The starting design is a 79-residue minibinder that rests a helix and a strand against a DUF2442 domain-containing protein from Treponema.

Target sequence: MHEKNGIVYSDNPEPMLTVLEIKHMYSGVYMVKFSNDQIRLFDSTILKGEVFEPLSRPEIYENPMLKYGIVTWNNGQIDCSPEYMYKNSYEYNKSEIVVA

Starting binder: NNLKTITIKSSEKFEIAKEIILKFKNGMLSENMAYFKLADSLLGIEKPEYGNFEFDLKKKRVILNATFKGKKYKVIVEQ

Predicted structure:
Amino acid sequence: MHEKNGIVYSDNPEPMLTVLEIKHMYSGVYMVKFSNDQIRLFDSTILKGEVFEPLSRPEIYENPMLKYGIVTWNNGQIDCSPEYMYKNSYEYNKSEIVVA
Amino acid sequence: NNLKTITIKSSEKFEIAKEIILKFKNGMLSENMAYFKLADSLLGIEKPEYGNFEFDLKKKRVILNATFKGKKYKVIVEQ
Repeated sequence: MHEKNGIVYSDNPEPMLTVLEIKHMYSGVYMVKFSNDQIRLFDSTILKGEVFEPLSRPEIYENPMLKYGIVTWNNGQIDCSPEYMYKNSYEYNKSEIVVA
Repeated sequence: NNLKTITIKSSEKFEIAKEIILKFKNGMLSENMAYFKLADSLLGIEKPEYGNFEFDLKKKRVILNATFKGKKYKVIVEQ
């Protein structure tokens, strides 16, 4: 986000990546399938800040949801962009993937 | 040719768009979530491909630029 001359602008890069599927594995680590058909592991404990504090609790981190292809938690009060998740994820062997 | 411009003069639509962008500005929504909520609320498009938005606080005007199925949309929302 940036502001110039009293106007708020988005910084959205193009193209947009989305999440197709997400599965909680354990302790805030997720198997994530992206719109580029890659499946990767994301460790949500790297998410820092007051808005992400509820992710320390099992009832929150065990229950991810998708809205518009974006991962959300806590009834939409927490979200994480697909681009951030992808950039900070680890490769996964797709031959071992069980689609939920 | 490839751009459709839509102007919406609606206090209801403006207040919806304003709320989404202010939540984004205050760190309550990610940029992606704000963009998708705007595209859904203003165009009924749930999965646009590309886009951006802006909010002019002084002119009370929201602009959404979205791409869907290879077509470009520019939506201008004013009270």

The binder's second helix lays Asn32, Met33, Tyr35 and Phe36 across a largely hydrophobic patch formed by target Met16, Tyr68 and Ile70. Its second strand pairs, backbone to backbone, with target Val8 and Ser10. All structures and binding effects here are computed and would need experiments to confirm them. Each candidate is compared with the incumbent, the best design so far.

What happens on changing binder glutamate 31 to phenylalanine? Predicted affinity falls. Glu31 hydrogen-bonds to the backbone of target Asp11 and Asn12, which a phenyl ring cannot do, and the candidate has no reliable placement. Those bonds may outweigh the nearby negative charge of Asp11.

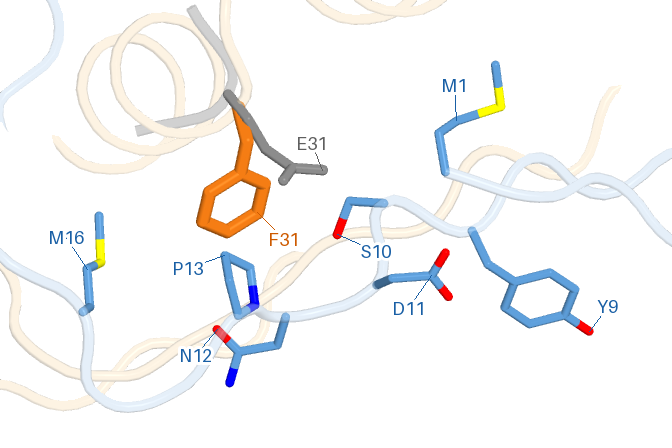
Glutamate 31 to phenylalanine, with the old side chain gray, the new one orange and target residues, including Asp11 and Asn12, blue. These views use one predicted model apiece and draw its polar contacts as dashes; the description keeps to bonds found in a majority of the models.

How about phenylalanine 36 to leucine with leucine 57 to threonine? The calculation strongly disfavors the pair. Binder Phe36 lies against target Met16, Tyr68 and Ile70, while binder Leu57 makes a backbone bond to target Gly6. The new complex is too uncertain to show which replacement is responsible.

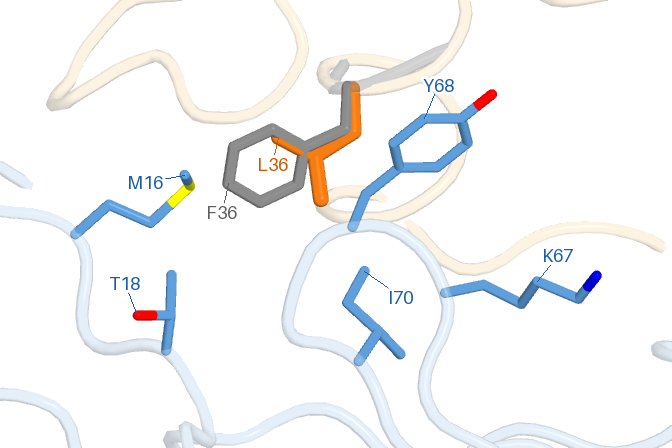
Phenylalanine 36 to leucine beside target Met16, Tyr68 and Ile70.

What comes of tyrosine 35 to arginine plus lysine 47 to glutamine? This candidate scores below the incumbent. Binder Tyr35 touches target Met16, whereas Lys47, in a binder loop, has no lasting partner. A charge beside Met16 may be unwelcome, but the new contacts are unresolved and neither replacement is isolated.

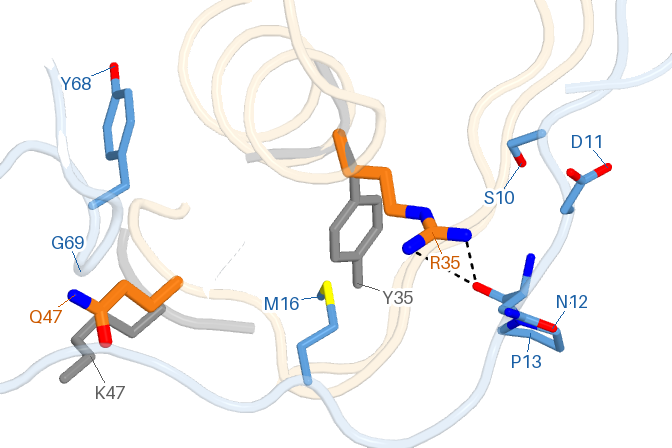
Tyrosine 35 to arginine and lysine 47 to glutamine, with target Met16 and Tyr68.

How does phenylalanine 55 to leucine fare? Predicted affinity is about unchanged, and the incumbent stays. Either residue bonds to target Val8 through its backbone, which may explain the tolerance. Elsewhere, binder Ile21 reaches Val8, while some contacts disappear, including the bond to target Gly6.

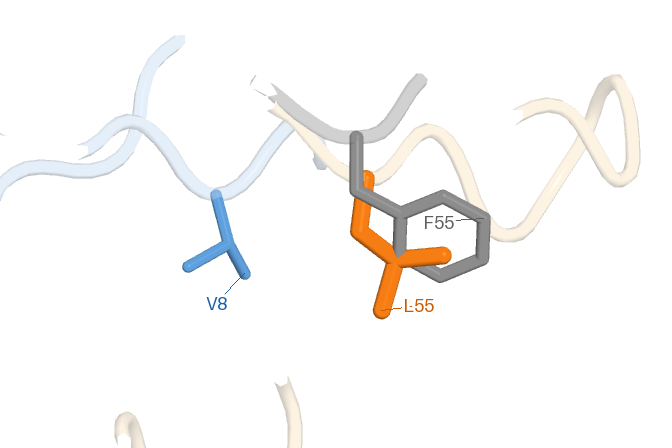
Phenylalanine 55 to leucine next to target Val8.

What does phenylalanine 36 to leucine do alone? It makes binding far less likely, by the model, so it suffices for a large loss without the change at position 57. No dependable arrangement emerges, but leucine probably cannot cover target Met16, Tyr68 and Ile70 as the broad ring does.

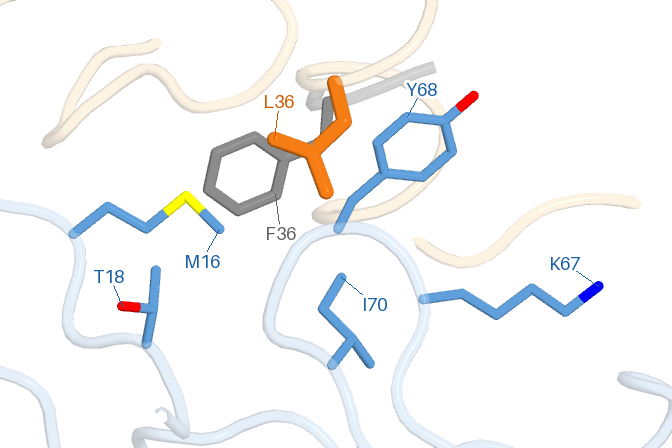
Phenylalanine 36 to leucine among target Met16, Thr18, Tyr68 and Ile70.

What about glutamate 46 to asparagine with tyrosine 50 to phenylalanine? Predicted affinity falls sharply. Binder Glu46 only grazes target Tyr68, and binder Tyr50 rests on target Glu14 and Pro15. A charge and a hydroxyl are removed, but the candidate's placement is uncertain and the old contacts do not explain so large a drop.

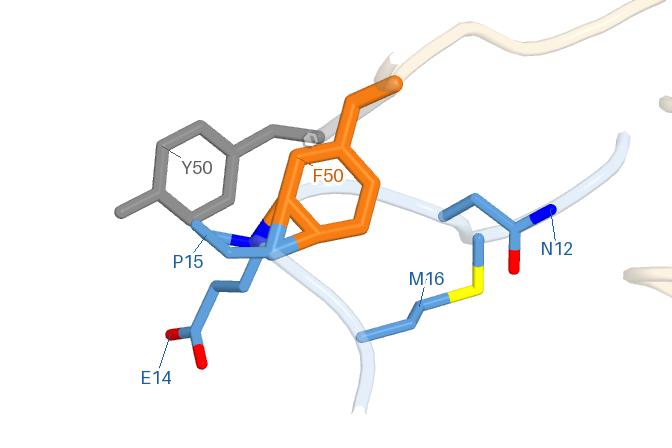
Tyrosine 50 to phenylalanine near target Glu14 and Pro15.

Where does phenylalanine 36 to methionine with glutamate 54 to threonine land? It scores far below the incumbent, without a trustworthy bound structure. Flexible methionine may, like leucine, be a poor substitute for the ring. However, binder Glu54 lies against target Ile7 and Tyr9, so its replacement could also contribute.

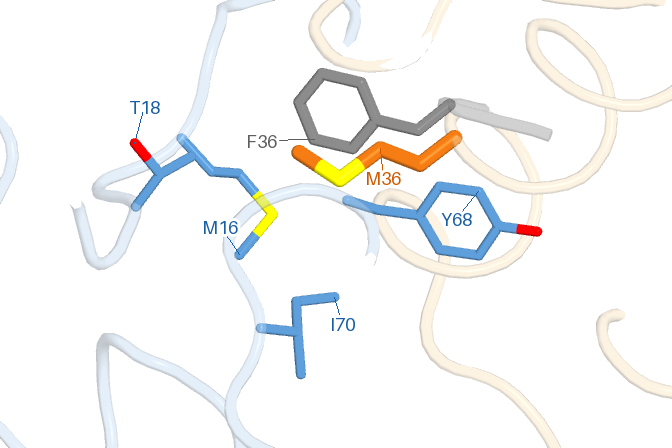
Phenylalanine 36 to methionine with target Met16, Tyr68 and Ile70.

And glutamate 49 to aspartate with phenylalanine 53 to asparagine? These are heavily disfavored by the calculation. Binder Glu49 brushes target Pro15 and Met16, while binder Phe53 touches target Ser10 and bonds to it through the backbone. Aspartate and asparagine generally suit strands poorly and might loosen this one, though the model cannot settle the new contacts.

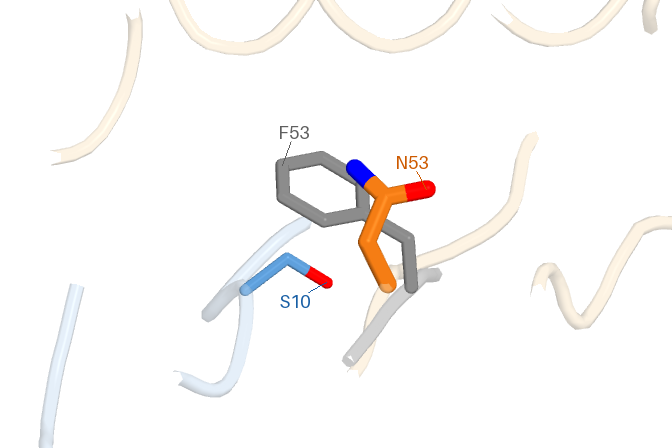
Phenylalanine 53 to asparagine by target Ser10, with the candidate superimposed on the incumbent's pose.

What follows from methionine 33 to tyrosine plus aspartate 40 to glutamate? Binding becomes less likely, by the model. Binder Met33 nestles among target Lys67, Tyr68, Ile70 and Asp79, and binder Asp40 hydrogen-bonds to Tyr68. Either larger side chain might disturb that fit, but the candidate's geometry is unclear.

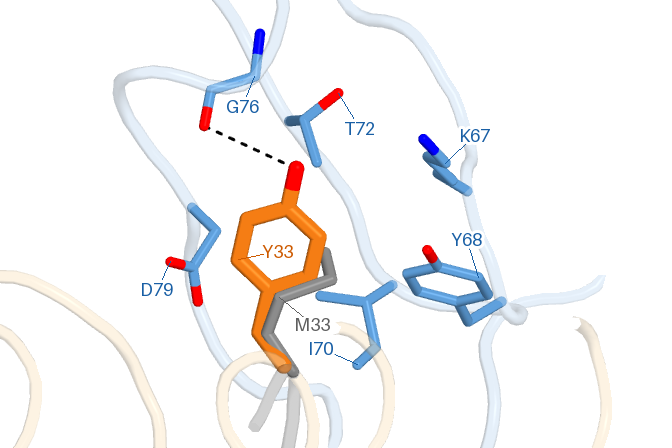
Methionine 33 to tyrosine amid target Lys67, Tyr68, Ile70 and Asp79.

What is the effect of asparagine 32 to glutamine? Predicted affinity rises greatly, and this candidate becomes the incumbent. Asn32 touches target Met16, Ile70 and Ser81 and hydrogen-bonds to Glu83. Gln32 keeps Met16 and Ile70, meets Pro82 and bonds instead to the backbone of target Leu17. The extra methylene seems to bring the amide to a better partner. Binder Lys47 also gains contact with target Tyr68, while bonds to target Asn12 and Gly6 lapse.

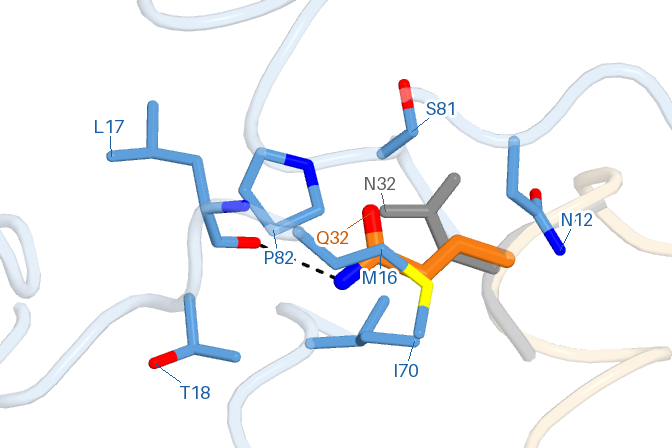
Asparagine 32 to glutamine with target Met16, Leu17, Ile70 and Pro82.

With Gln32 in place, how does methionine 33 to tyrosine do alone? It scores below the incumbent. The ring keeps target Tyr68, Ile70 and Asp79 and adds Lys67 and Thr72, but binder Glu31 loses a bond to the backbone of target Met1 that arrived with Gln32. The bulk may shift the helix, so touching more residues need not mean fitting better.

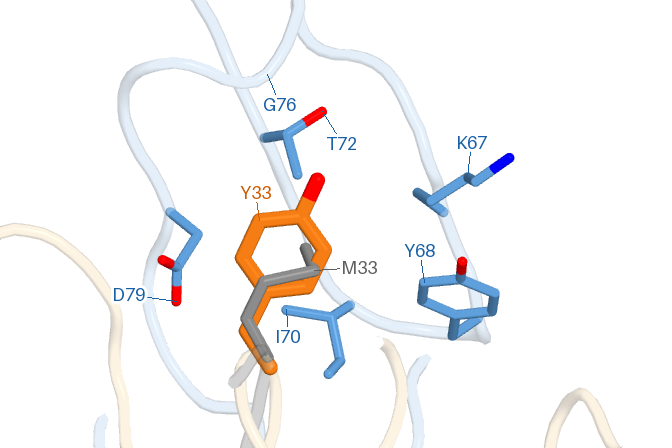
Methionine 33 to tyrosine near target Lys67, Tyr68, Ile70 and Thr72.

What of glutamate 31 to phenylalanine with methionine 33 to valine? The model makes this candidate far less likely to bind and cannot place it reliably. Position 31 again gives up its hydrogen-bonding side chain, and short, branched valine may not reach target Tyr68 and Ile70. Their shares of the loss cannot be separated.

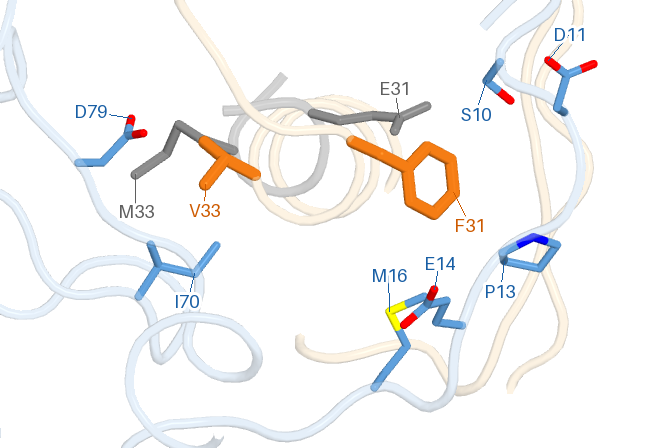
Glutamate 31 to phenylalanine and methionine 33 to valine, with target Asp11, Ile70 and Asp79.

How do tyrosine 35 to isoleucine and phenylalanine 53 to leucine fare together? The calculation favors them, and both are carried forward. The old rings touch target Met16 and Ser10, respectively, yet neither new residue holds a steady contact, and some contacts with target Met1 and Val8 vanish too. The modelled interface does not explain this gain.

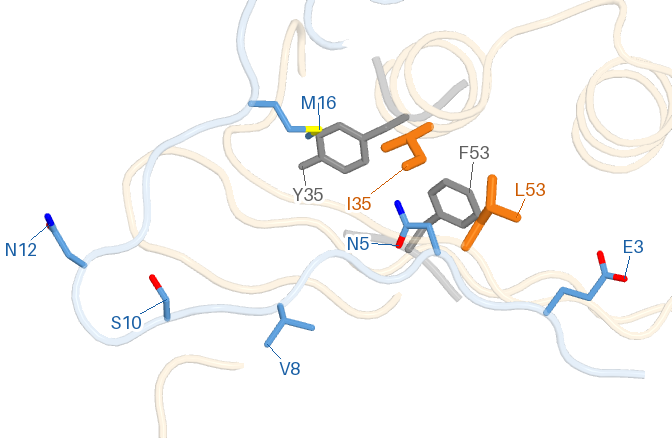
Tyrosine 35 to isoleucine and phenylalanine 53 to leucine, with target Ser10 and Met16.

What results from phenylalanine 24 to alanine plus phenylalanine 55 to leucine? Predicted affinity rises, giving a new incumbent. Binder Phe24 has no consistent partner at this stage, and Phe55 only skims target Glu3. Afterwards, Ala24 touches target Met1, and Leu55 lies against target Val8 and pairs with its backbone. Binder Ile21 and Lys25 also reach Met1, and Lys25 forms a salt bridge with Glu3. Smaller side chains may let the surfaces close up. Since Leu55 alone was neutral earlier, the gain could reflect Ala24, the combination or the changed surroundings.

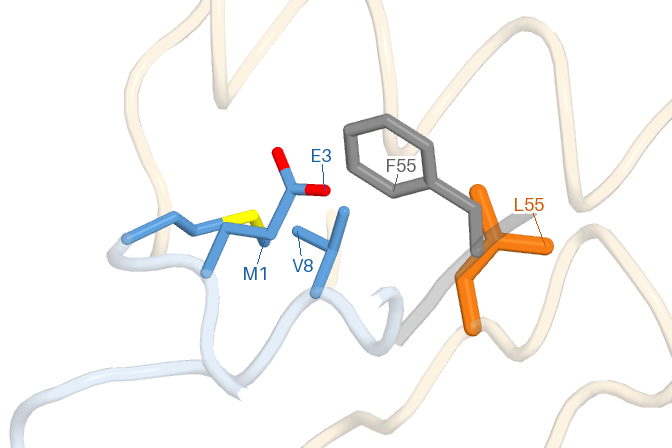
Phenylalanine 55 to leucine beside target Met1, Glu3 and Val8.

How about methionine 33 to arginine with aspartate 40 to glutamate? The pair scores far below the incumbent. Arg33 makes a salt bridge with target Asp79 and bonds to the backbone of Gly76, but gives up methionine's contacts with Lys67 and Tyr68. Binder Glu40 keeps the hydrogen bond to Tyr68 without the close packing. The new polar bonds apparently cannot repay what is lost around that ring.

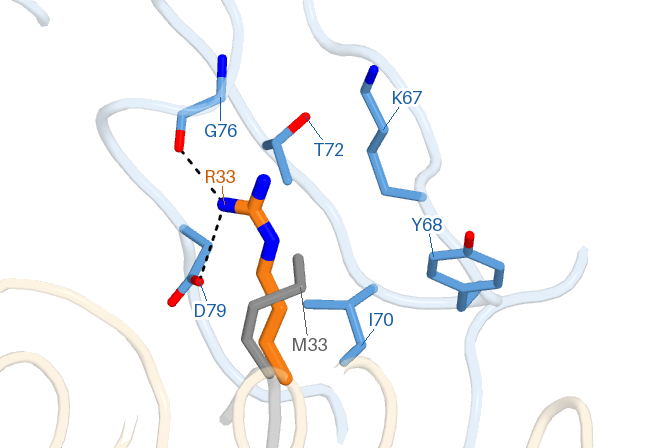
Methionine 33 to arginine with target Tyr68, Gly76 and Asp79.

What does methionine 33 to aspartate do? Predicted affinity falls steeply, and no credible complex emerges. A short, charged side chain probably forfeits the hydrophobic fit against target Tyr68 and Ile70 and may repel Asp79.

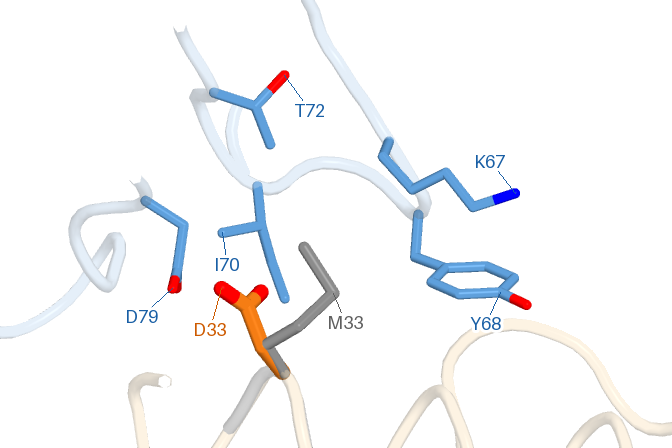
Methionine 33 to aspartate near target Tyr68, Ile70 and Asp79, with the candidate superimposed on the incumbent's pose.

The best design overall therefore carries Ala24, Gln32, Ile35, Leu53 and Leu55. It scores far above the start, with a confidently predicted interface.

Its sequence is: NNLKTITIKSSEKFEIAKEIILKAKNGMLSEQMAIFKLADSLLGIEKPEYGNLELDLKKKRVILNATFKGKKYKVIVEQ

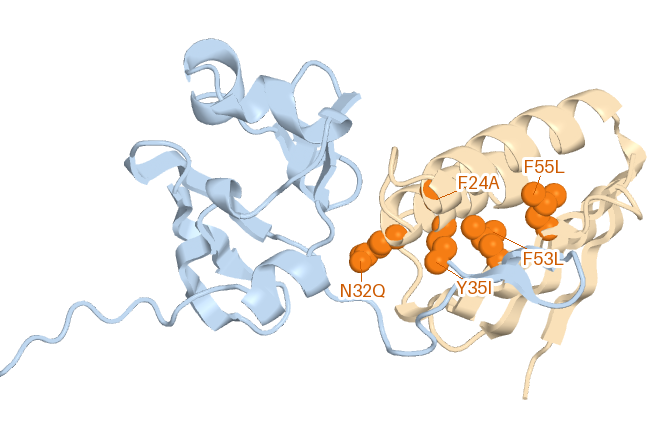
The whole final complex, with the target pale blue, the binder pale orange and side chains that differ from the start as orange spheres.

Against this target, the predictions favor a helix fitted closely to Met16, Tyr68 and Ile70. The clearest preferences in the binder are glutamine at 32 to reach the target backbone, flexible, nonpolar methionine at 33, a phenylalanine ring at 36 and hydrogen-bonding glutamate at 31. Binder Asp40 supports the helix against target Tyr68, while Leu53 and Leu55 pair with the backbone of target Ser10 and Val8 in the final complex. Smaller nonpolar residues at 24, 35, 53 and 55 are favored, though only as tested in pairs.

The predictions argue against phenylalanine at 31, tyrosine or aspartate at 33 and leucine at 36. Less certainly, because the replacements came in pairs, they also disfavor arginine or valine at 33, methionine at 36, a longer acid at 40 and short polar residues in the pairing strand.